The target is a Secretion system C-terminal sorting domain-containing protein from unclassified Bacteroidota, and the binder is a nanobody. Every structure here is modelled and every verdict on binding is a prediction drawn from the modelled interface; nothing has been measured. Residues are numbered sequentially along each chain, not by an antibody scheme.

Target sequence: MSYNITFGINVITTGNENIFTEKQNISVFPNPSVTHTTINFSNPNNERFSLIIFNPIGQVVSKIDGIKNNSIRINTKDLKSGVYFFQLQNQYGIAGNGKFIRE

Starting binder sequence: EVQLVESGGGLVQPGGSLRLSCAASDYTFSDYDMGWYRQAPGKGREFVAAILSDGYTVYADSVKGRFTISRDNSKNTVYLQMNSLRAEDTAVYYCAAYSDSGLAGLYWGQGTQVTVSS

Folding the sequences together gives this model.
Amino acid sequence: MSYNITFGINVITTGNENIFTEKQNISVFPNPSVTHTTINFSNPNNERFSLIIFNPIGQVVSKIDGIKNNSIRINTKDLKSGVYFFQLQNQYGIAGNGKFIRE
Amino acid sequence: EVQLVESGGGLVQPGGSLRLSCAASDYTFSDYDMGWYRQAPGKGREFVAAILSDGYTVYADSVKGRFTISRDNSKNTVYLQMNSLRAEDTAVYYCAAYSDSGLAGLYWGQGTQVTVSS
Repeated sequence: MSYNITFGINVITTGNENIFTEKQNISVFPNPSVTHTTINFSNPNNERFSLIIFNPIGQVVSKIDGIKNNSIRINTKDLKSGVYFFQLQNQYGIAGNGKFIRE
Repeated sequence: EVQLVESGGGLVQPGGSLRLSCAASDYTFSDYDMGWYRQAPGKGREFVAAILSDGYTVYADSVKGRFTISRDNSKNTVYLQMNSLRAEDTAVYYCAAYSDSGLAGLYWGQGTQVTVSS
């Protein structure tokens, strides 16, 4: 378990916490990843999200559209070992970002 | 802003060793995950190794067992010990610093040449 982020009015169980002034309650587990990782985020308004994954030189390595849940499982088996960045986007723009390690 | 300066590259015979250093100019060096990448002529830049701020290390399969990444936060420096060098390790080696700000927080050094040749 990497990080757990709790919203302001929270009934969510505590775990690992990030301190953010504007962060969107994003966690990534497992991290480092070998074959899969899961990005969890808050979606109280049932918005549609896109997830974009980049390598460090800015090339898009994966894009997933139409995410309606608050969780997205990512197959990392075909990614080379390294550091990867991701952005969550909704209809208004970037709603969150983060990084993960592919082992 | 982080400035990264690599050093320690050079010409070495196959089977030889080199130690690369990357000095960082940022007062918050201990907060960064750090990494090494390399780029051979005509090829894309590829991952070599990373060391997280908590000391966890990750290696590309091609270098596991031969290369060791380490850091010294008191000197704002990350190292890459390269042993058992092969011709295919010939490349410009780049230091990288990763922040939580996505690609906008990614910093690269200017690189140091490593040439493995008989």

Begin with how the starting design sits. In CDR1, D33 forms a salt bridge with the target's K99, and D100 in CDR3 forms another. CDR2 lies near the target's C-terminal end: L52 and V58 touch I101, while Y56 rests on P32 and hydrogen-bonds to E103. In CDR3, Y98 covers the target's V83, F85 and K99, L103 reaches F54, P56, G58 and F85, and L106 meets P56. The framework helps too, with Y37 and W108 on P56, R45 on I57, and F47 on S81 and G82. Each mutant below is compared with the incumbent, the best design so far.

The first mutant combines L52T in CDR2 with G105E and L106T in CDR3. It comes out ahead in the prediction and becomes the incumbent, with all three substitutions carried forward. T106 still meets the target's P56 and now hydrogen-bonds to its backbone, which leucine's side chain cannot do; that may help. T52 nearly loses I101, and E105 only grazes F85. Elsewhere Y98 gains P56 and A104 gains F85, while L103 keeps only P56 of its four contacts. The three changes came together, so none earns the credit alone.

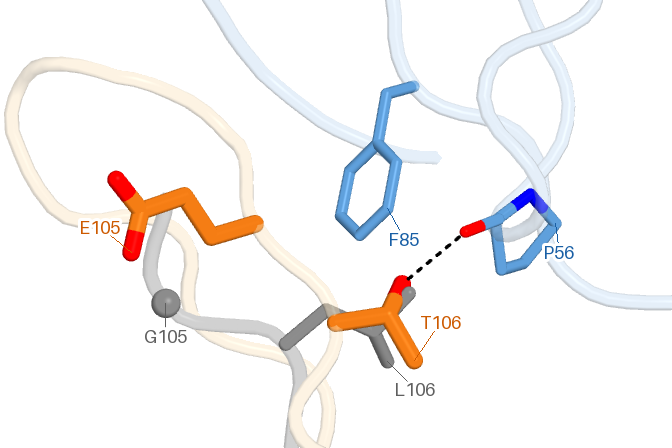
L106T and G105E in the binder, old side chains gray and new ones orange, with the target's P56 and F85 in blue. Here and below, any dashes link polar atoms that lie close in one sampled model; only those that persist from model to model count as bonds in the text.

The next mutant carries V58T in CDR2 and G102Y and A104T in CDR3. It is predicted to destabilize the complex severely, and the incumbent stays. Before the change, V58 touches the target's I101 and E103, G102 offers a backbone hydrogen bond to N97, and A104 lies against F54 and F85. Afterwards the model finds no dependable placement, so there are no new contacts to read. Added bulk at 102 is one possible cause, but the trio cannot be separated.

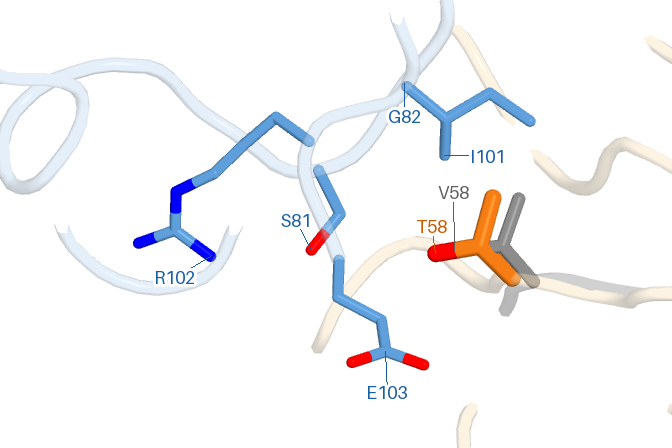
V58T in the binder, with the target's S81, G82, I101, R102 and E103.

Now a single substitution in CDR3, Y98L. The mutant scores far above the incumbent and replaces it. Y98 touches the target's P56, V83 and F85, and L98 touches the same three, so the local contacts do not explain so large a gain. Perhaps a purely greasy side chain suits this greasy patch better than one with a hydroxyl. The pose also shifts: Y56 gains I101 and L103 regains F54 and P56, while A104 loses F85 and T106 loses P56.

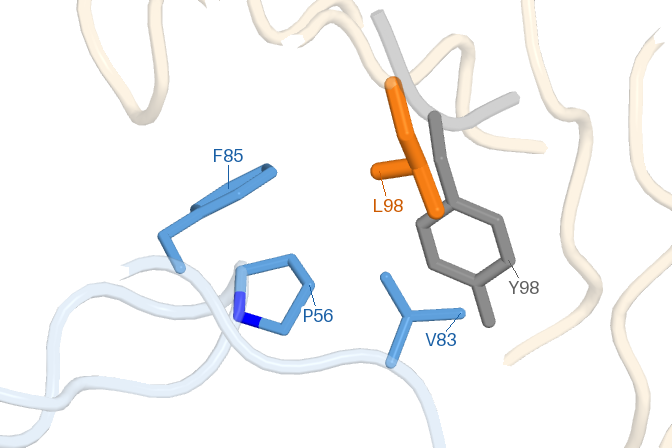
Y98L in the binder, with the target's P56, V83 and F85.

A50P in CDR2 is joined by G102R and L103W in CDR3. This is a far poorer predicted binder, and the incumbent stays. A50 and G102 make only marginal contact with the target, at V83 and F85, but L103 spans F54, P56, G58 and F85. The mutant has no trustworthy pose. Tryptophan may be too large for leucine's place, though proline and arginine are equally open to suspicion.

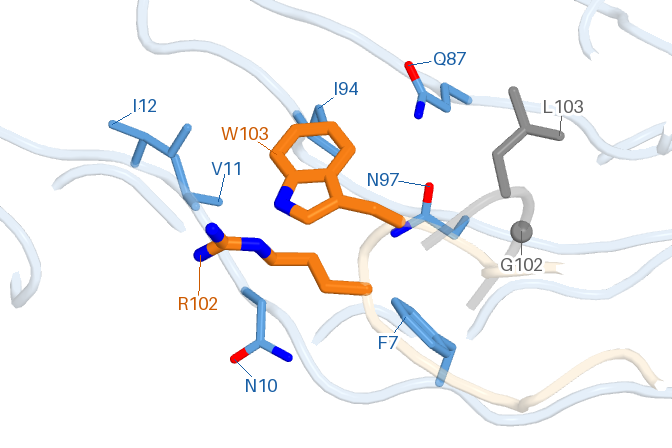
L103W and G102R, the variant laid onto the earlier design's pose, with the target's F7, N10, V11, I12, Q87, I94 and N97.

A50L in CDR2 pairs with D100W in CDR3. The pair is predicted to be strongly deleterious, so neither is kept. L50 gains the target's V83 and I101, and W100 lies on F85 and K99, but the salt bridge from D100 to K99 is gone. The pose moves as well: T106 recovers P56, while D33 loses its packing on K99, Y56 loses I101 and V58 loses E103. Added bulk may have forced the shift, but the contacts do not say which substitution is to blame.

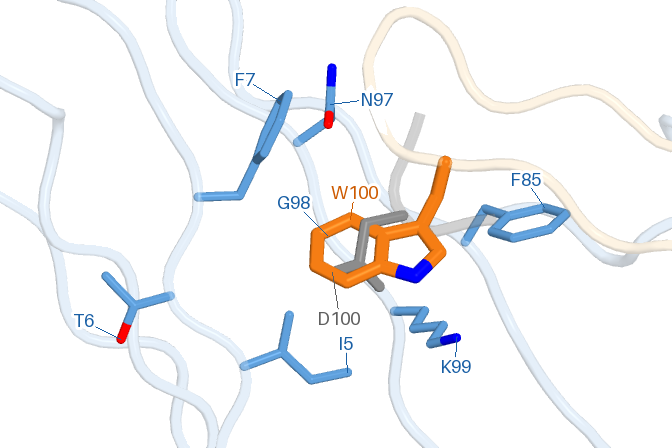
D100W in the binder, with the target's I5, T6, F7, F85, N97, G98 and K99.

G102I, alone in CDR3, is predicted to be neutral, and the incumbent stays. Where G102 hardly met the target, I102 rests on I94, a match of greasy side chains. The pose shifts, and the backbones of L98 and S101 hydrogen-bond to K99 and N97, while A104 reaches F54. Against that, D33 loses packing on K99 and L103 loses F54 and P56. Gains and losses seem to cancel.

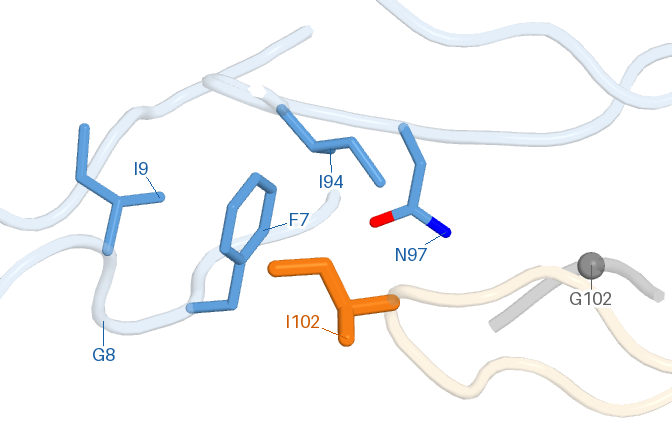
G102I, the old binder laid onto the new pose, with the target's F7, G8, I9, I94 and N97.

In CDR2, consider Y56E by itself. The mutant falls far behind in the prediction and is dropped. Y56 touches the target's P32, I101 and E103 and hydrogen-bonds to E103; E56 keeps only a faint touch on P32. Glutamate lacks the aromatic ring and brings a negative charge towards another one, which probably accounts for the loss.

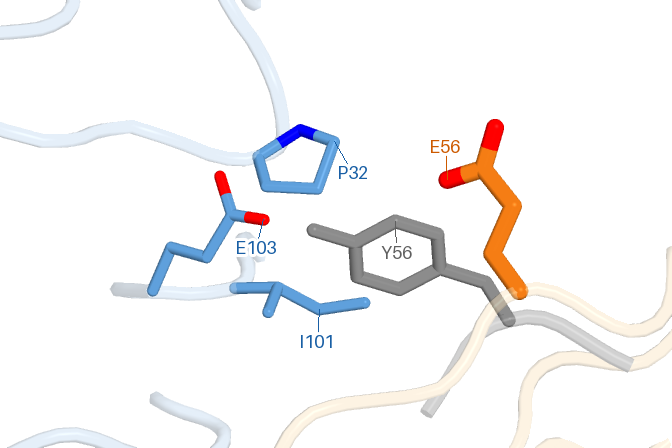
Y56E in the binder, with the target's P32, I101 and E103.

The same position changes again, as Y56W, alongside T106I in CDR3. Together they score far below the incumbent, which stands. W56 keeps the target's P32 and E103 but loses I101 and the hydrogen bond to E103. I106 improves its hold on P56 and F85, yet L98 and L103 both let go of P56, and D33 loses packing on K99. The backbone of S99 gains a hydrogen bond to K99. The missing hydrogen bond at 56 may matter, but T106I shares the blame.

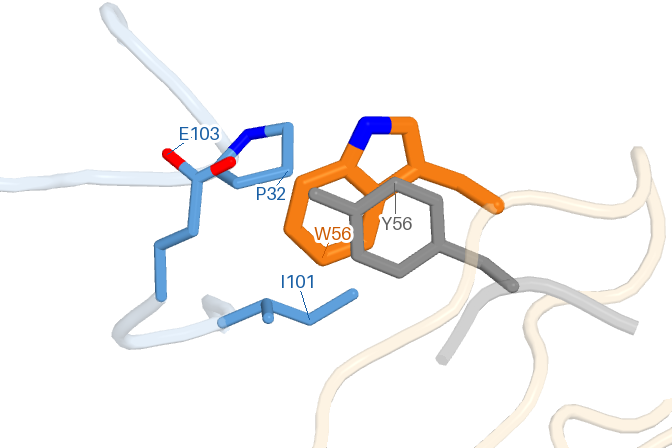
Y56W in the binder, with the target's P32, I101 and E103.

D33Y in CDR1, Y59G in CDR2 and G102A in CDR3 make the next mutant. It comes out level with the incumbent, which is kept. Y33 trades the salt bridge with the target's K99 for contact with V83 and K99, so an aromatic ring may partly stand in for the charge. G59, like Y59, only grazes S81. A102 touches T21, and its backbone hydrogen-bonds to Q87. A104 gains F54 and F85 and T106 hydrogen-bonds to P56's backbone, but L103 loses F54, P56 and G58.

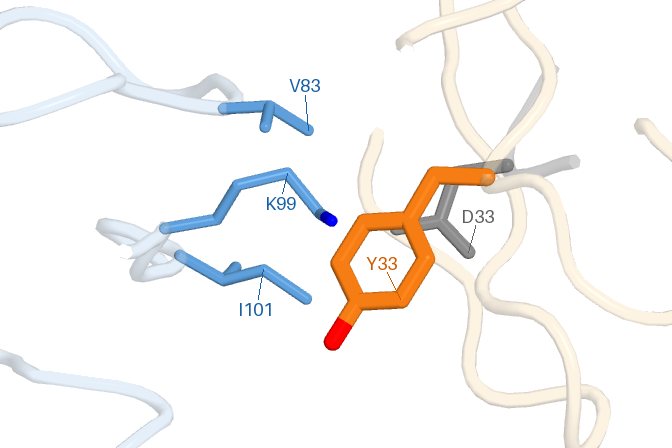
D33Y in the binder, with the target's V83, K99 and I101.

D100Y, alone in CDR3, is also predicted to be neutral, and the incumbent stays. Y100 gives up the salt bridge with the target's K99 and lies on F85 and K99 instead. G102's backbone now bonds to N97, L103 finds I94 and A104 finds F54, while D33 loses packing on K99 and L103 loses F54 and P56. New contacts may offset the lost charge pair. W100 made the same two contacts in a far poorer mutant, but A50L came with it.

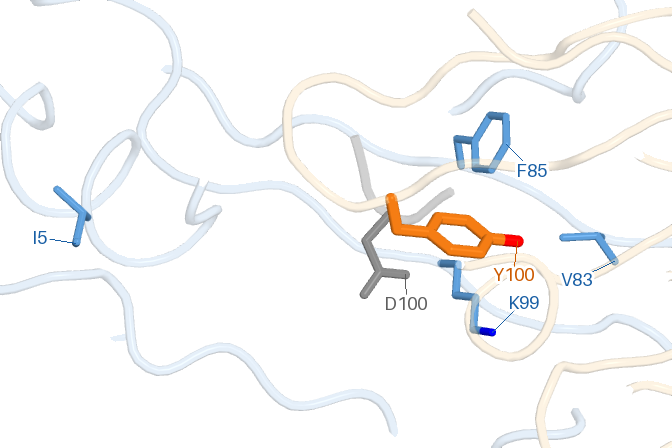
D100Y in the binder, with the target's I5, V83, F85 and K99.

T52V in CDR2 joins D100E and G102Q in CDR3. The result is a poorer predicted binder, and none is carried forward. Locally this looks puzzling: V52 touches the target's Y3 and I101, E100 keeps the salt bridge with K99, and Q102's backbone bonds to N97. A104 gains F54 and F85, and T106 bonds to P56's backbone. The losses are D33's packing on K99, V58's contact with E103 and L103's with F54. The contacts do not clearly explain the result.

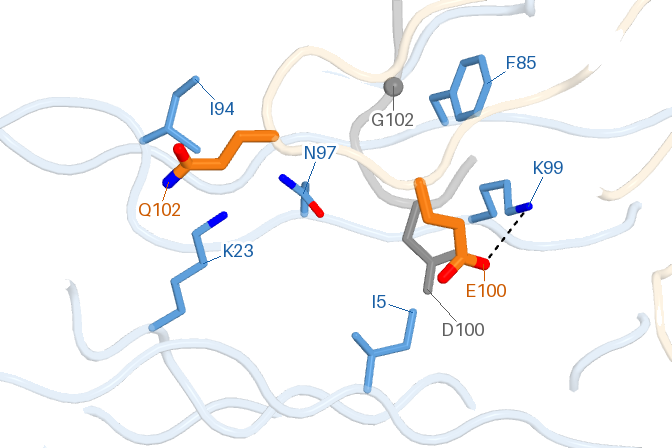
D100E and G102Q in the binder, with the target's I5, K23, F85, I94, N97 and K99.

Two CDR3 substitutions come next, S99L and A104W. The mutant is predicted to stabilize the complex and becomes the incumbent, with both carried forward. A104 had no lasting contact; W104 covers the target's F85, G98 and K99, and its backbone hydrogen-bonds to N97. A large aromatic side chain plausibly suits this surface. L99 touches nothing steadily. L103 moves from F54 to I94 and N97, and T106 regains its bond to P56's backbone. The salt bridge from D100 to K99 disappears, as does D33's packing there, so the gain comes despite those losses.

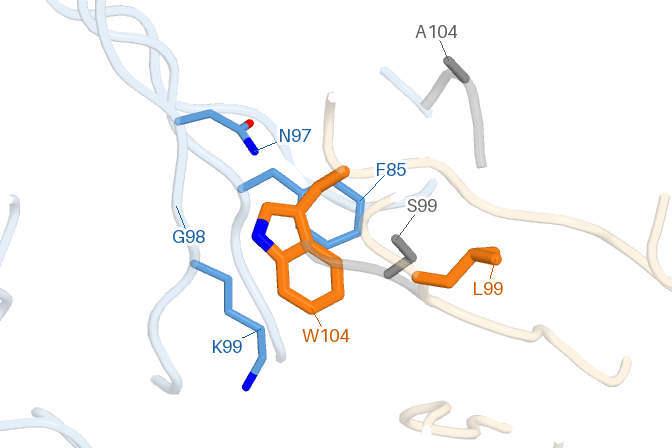
A104W and S99L, the old binder laid onto the new pose, with the target's F85, N97, G98 and K99.

Return to position 98 with L98A on its own. This mutant is predicted to be severely deleterious, and the incumbent stays. L98 covers the target's P56, V83 and F85; with alanine, the model no longer settles on a pose. Alanine is probably too small to fill the space.

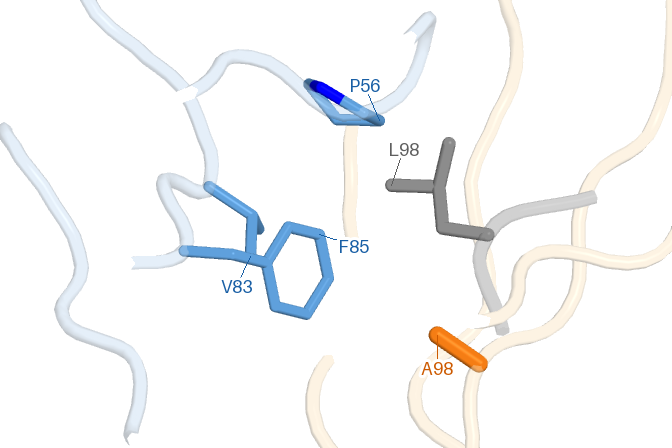
L98A in the binder, with the target's P56, V83 and F85.

D33S, L98I and W104G are tried together. The mutant lands far behind the incumbent, and all three are dropped. S33 replaces the salt bridge to the target's K99 with a hydrogen bond, and I98 keeps P56, V83 and F85. G104 only brushes F54 and F85, L103 loses I94 and N97, and T106 loses its bond to P56's backbone. Glycine has no side chain to replace the tryptophan, a likely cost, though not an isolated one.

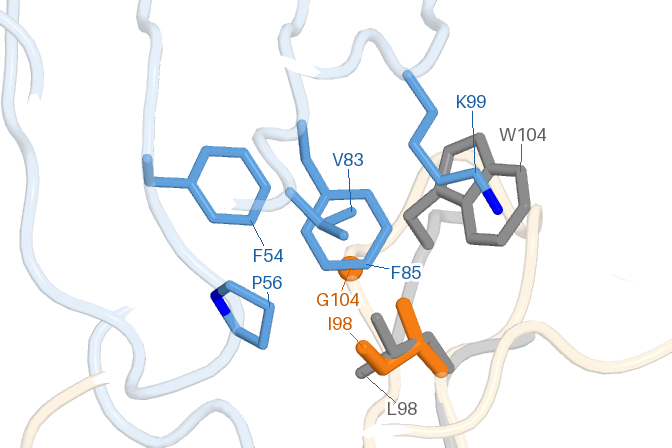
L98I and W104G, the old binder laid onto the new pose, with the target's F54, P56, V83, F85 and K99.

A50E and Y59D in CDR2 accompany L103V in CDR3. The prediction is of a far weaker complex, and the incumbent stays. A50 and Y59 make slight contact with the target's V83 and S81, while L103 holds I94 and N97. No reliable pose survives. Two added negative charges and a shorter side chain at 103 are all possible causes.

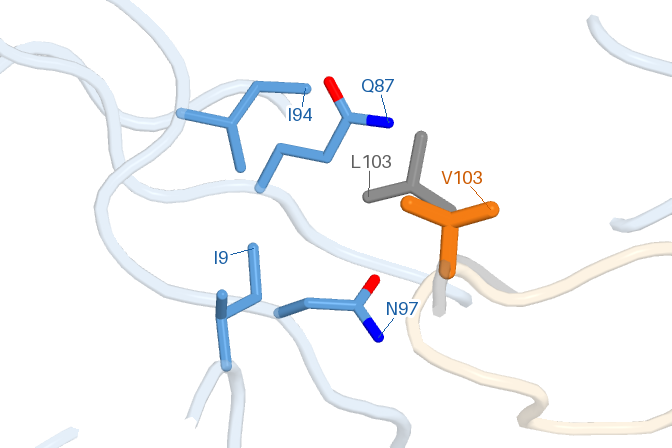
L103V, the variant laid onto the earlier design's pose, with the target's I9, Q87, I94 and N97.

Y56K in CDR2 goes with W104Q in CDR3. It proves a far poorer predicted binder, and the incumbent stays. K56 only skims the target's P32, losing I101 and E103, and Q104 makes no lasting contact. L103 loses I94 and N97, and T106 loses its bond to P56's backbone. D100 regains its salt bridge with K99, L98's backbone bonds to K99 and W108 touches P56, but these do not compensate. Losing two aromatic side chains at once is the likeliest reason.

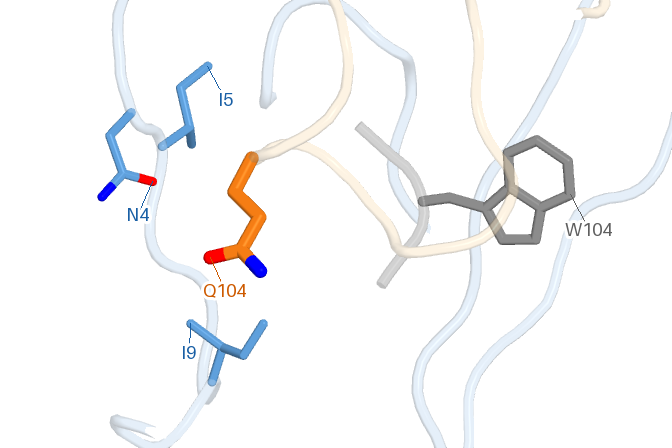
W104Q, the old binder laid onto the new pose, with the target's N4, I5 and I9.

The best design overall is therefore the incumbent carrying L52T, Y98L, S99L, A104W, G105E and L106T, predicted to be far better than the start.

Final binder sequence: EVQLVESGGGLVQPGGSLRLSCAASDYTFSDYDMGWYRQAPGKGREFVAAITSDGYTVYADSVKGRFTISRDNSKNTVYLQMNSLRAEDTAVYYCAALLDSGLWETYWGQGTQVTVSS

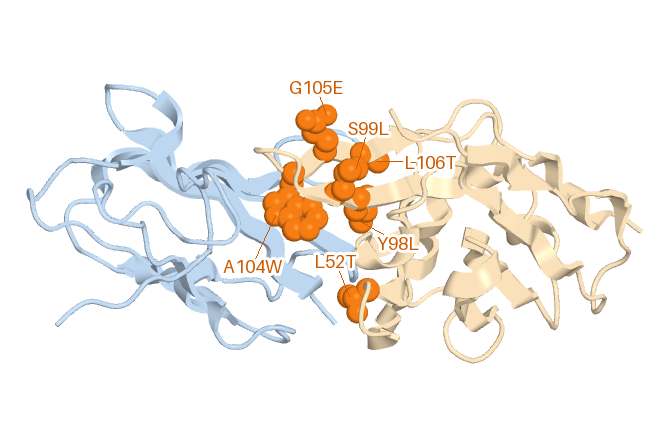
The whole final complex, target pale blue and binder pale orange, with the side chains that differ from the start as orange spheres.

What does this target want from a binder? The predictions favor a greasy, mid-sized side chain at 98, over the target's P56, V83 and F85: leucine far outscores tyrosine, and alanine fails. They favor tyrosine at 56, beside P32, I101 and E103; glutamate alone is very costly, and tryptophan and lysine appear only in poor combinations. A large aromatic at 104, against F85, G98 and K99, looks useful, though it arrived with S99L. Threonine at 106 suits P56, again on evidence from combined changes. Leucine at 103 is best left alone, since both mutants that replace it fare far worse, in company. Near K99, a negative charge at 100 is not essential: tyrosine there is neutral, and the final design lacks that salt bridge. D33 keeps its own, but its value is not isolated. At 102, isoleucine is tolerated, while tyrosine and arginine occur only in failed combinations. Avoid shrinking 98 or placing a negative charge at 56, and treat substitutions at 50 with caution, since all three tried sit in far poorer mutants.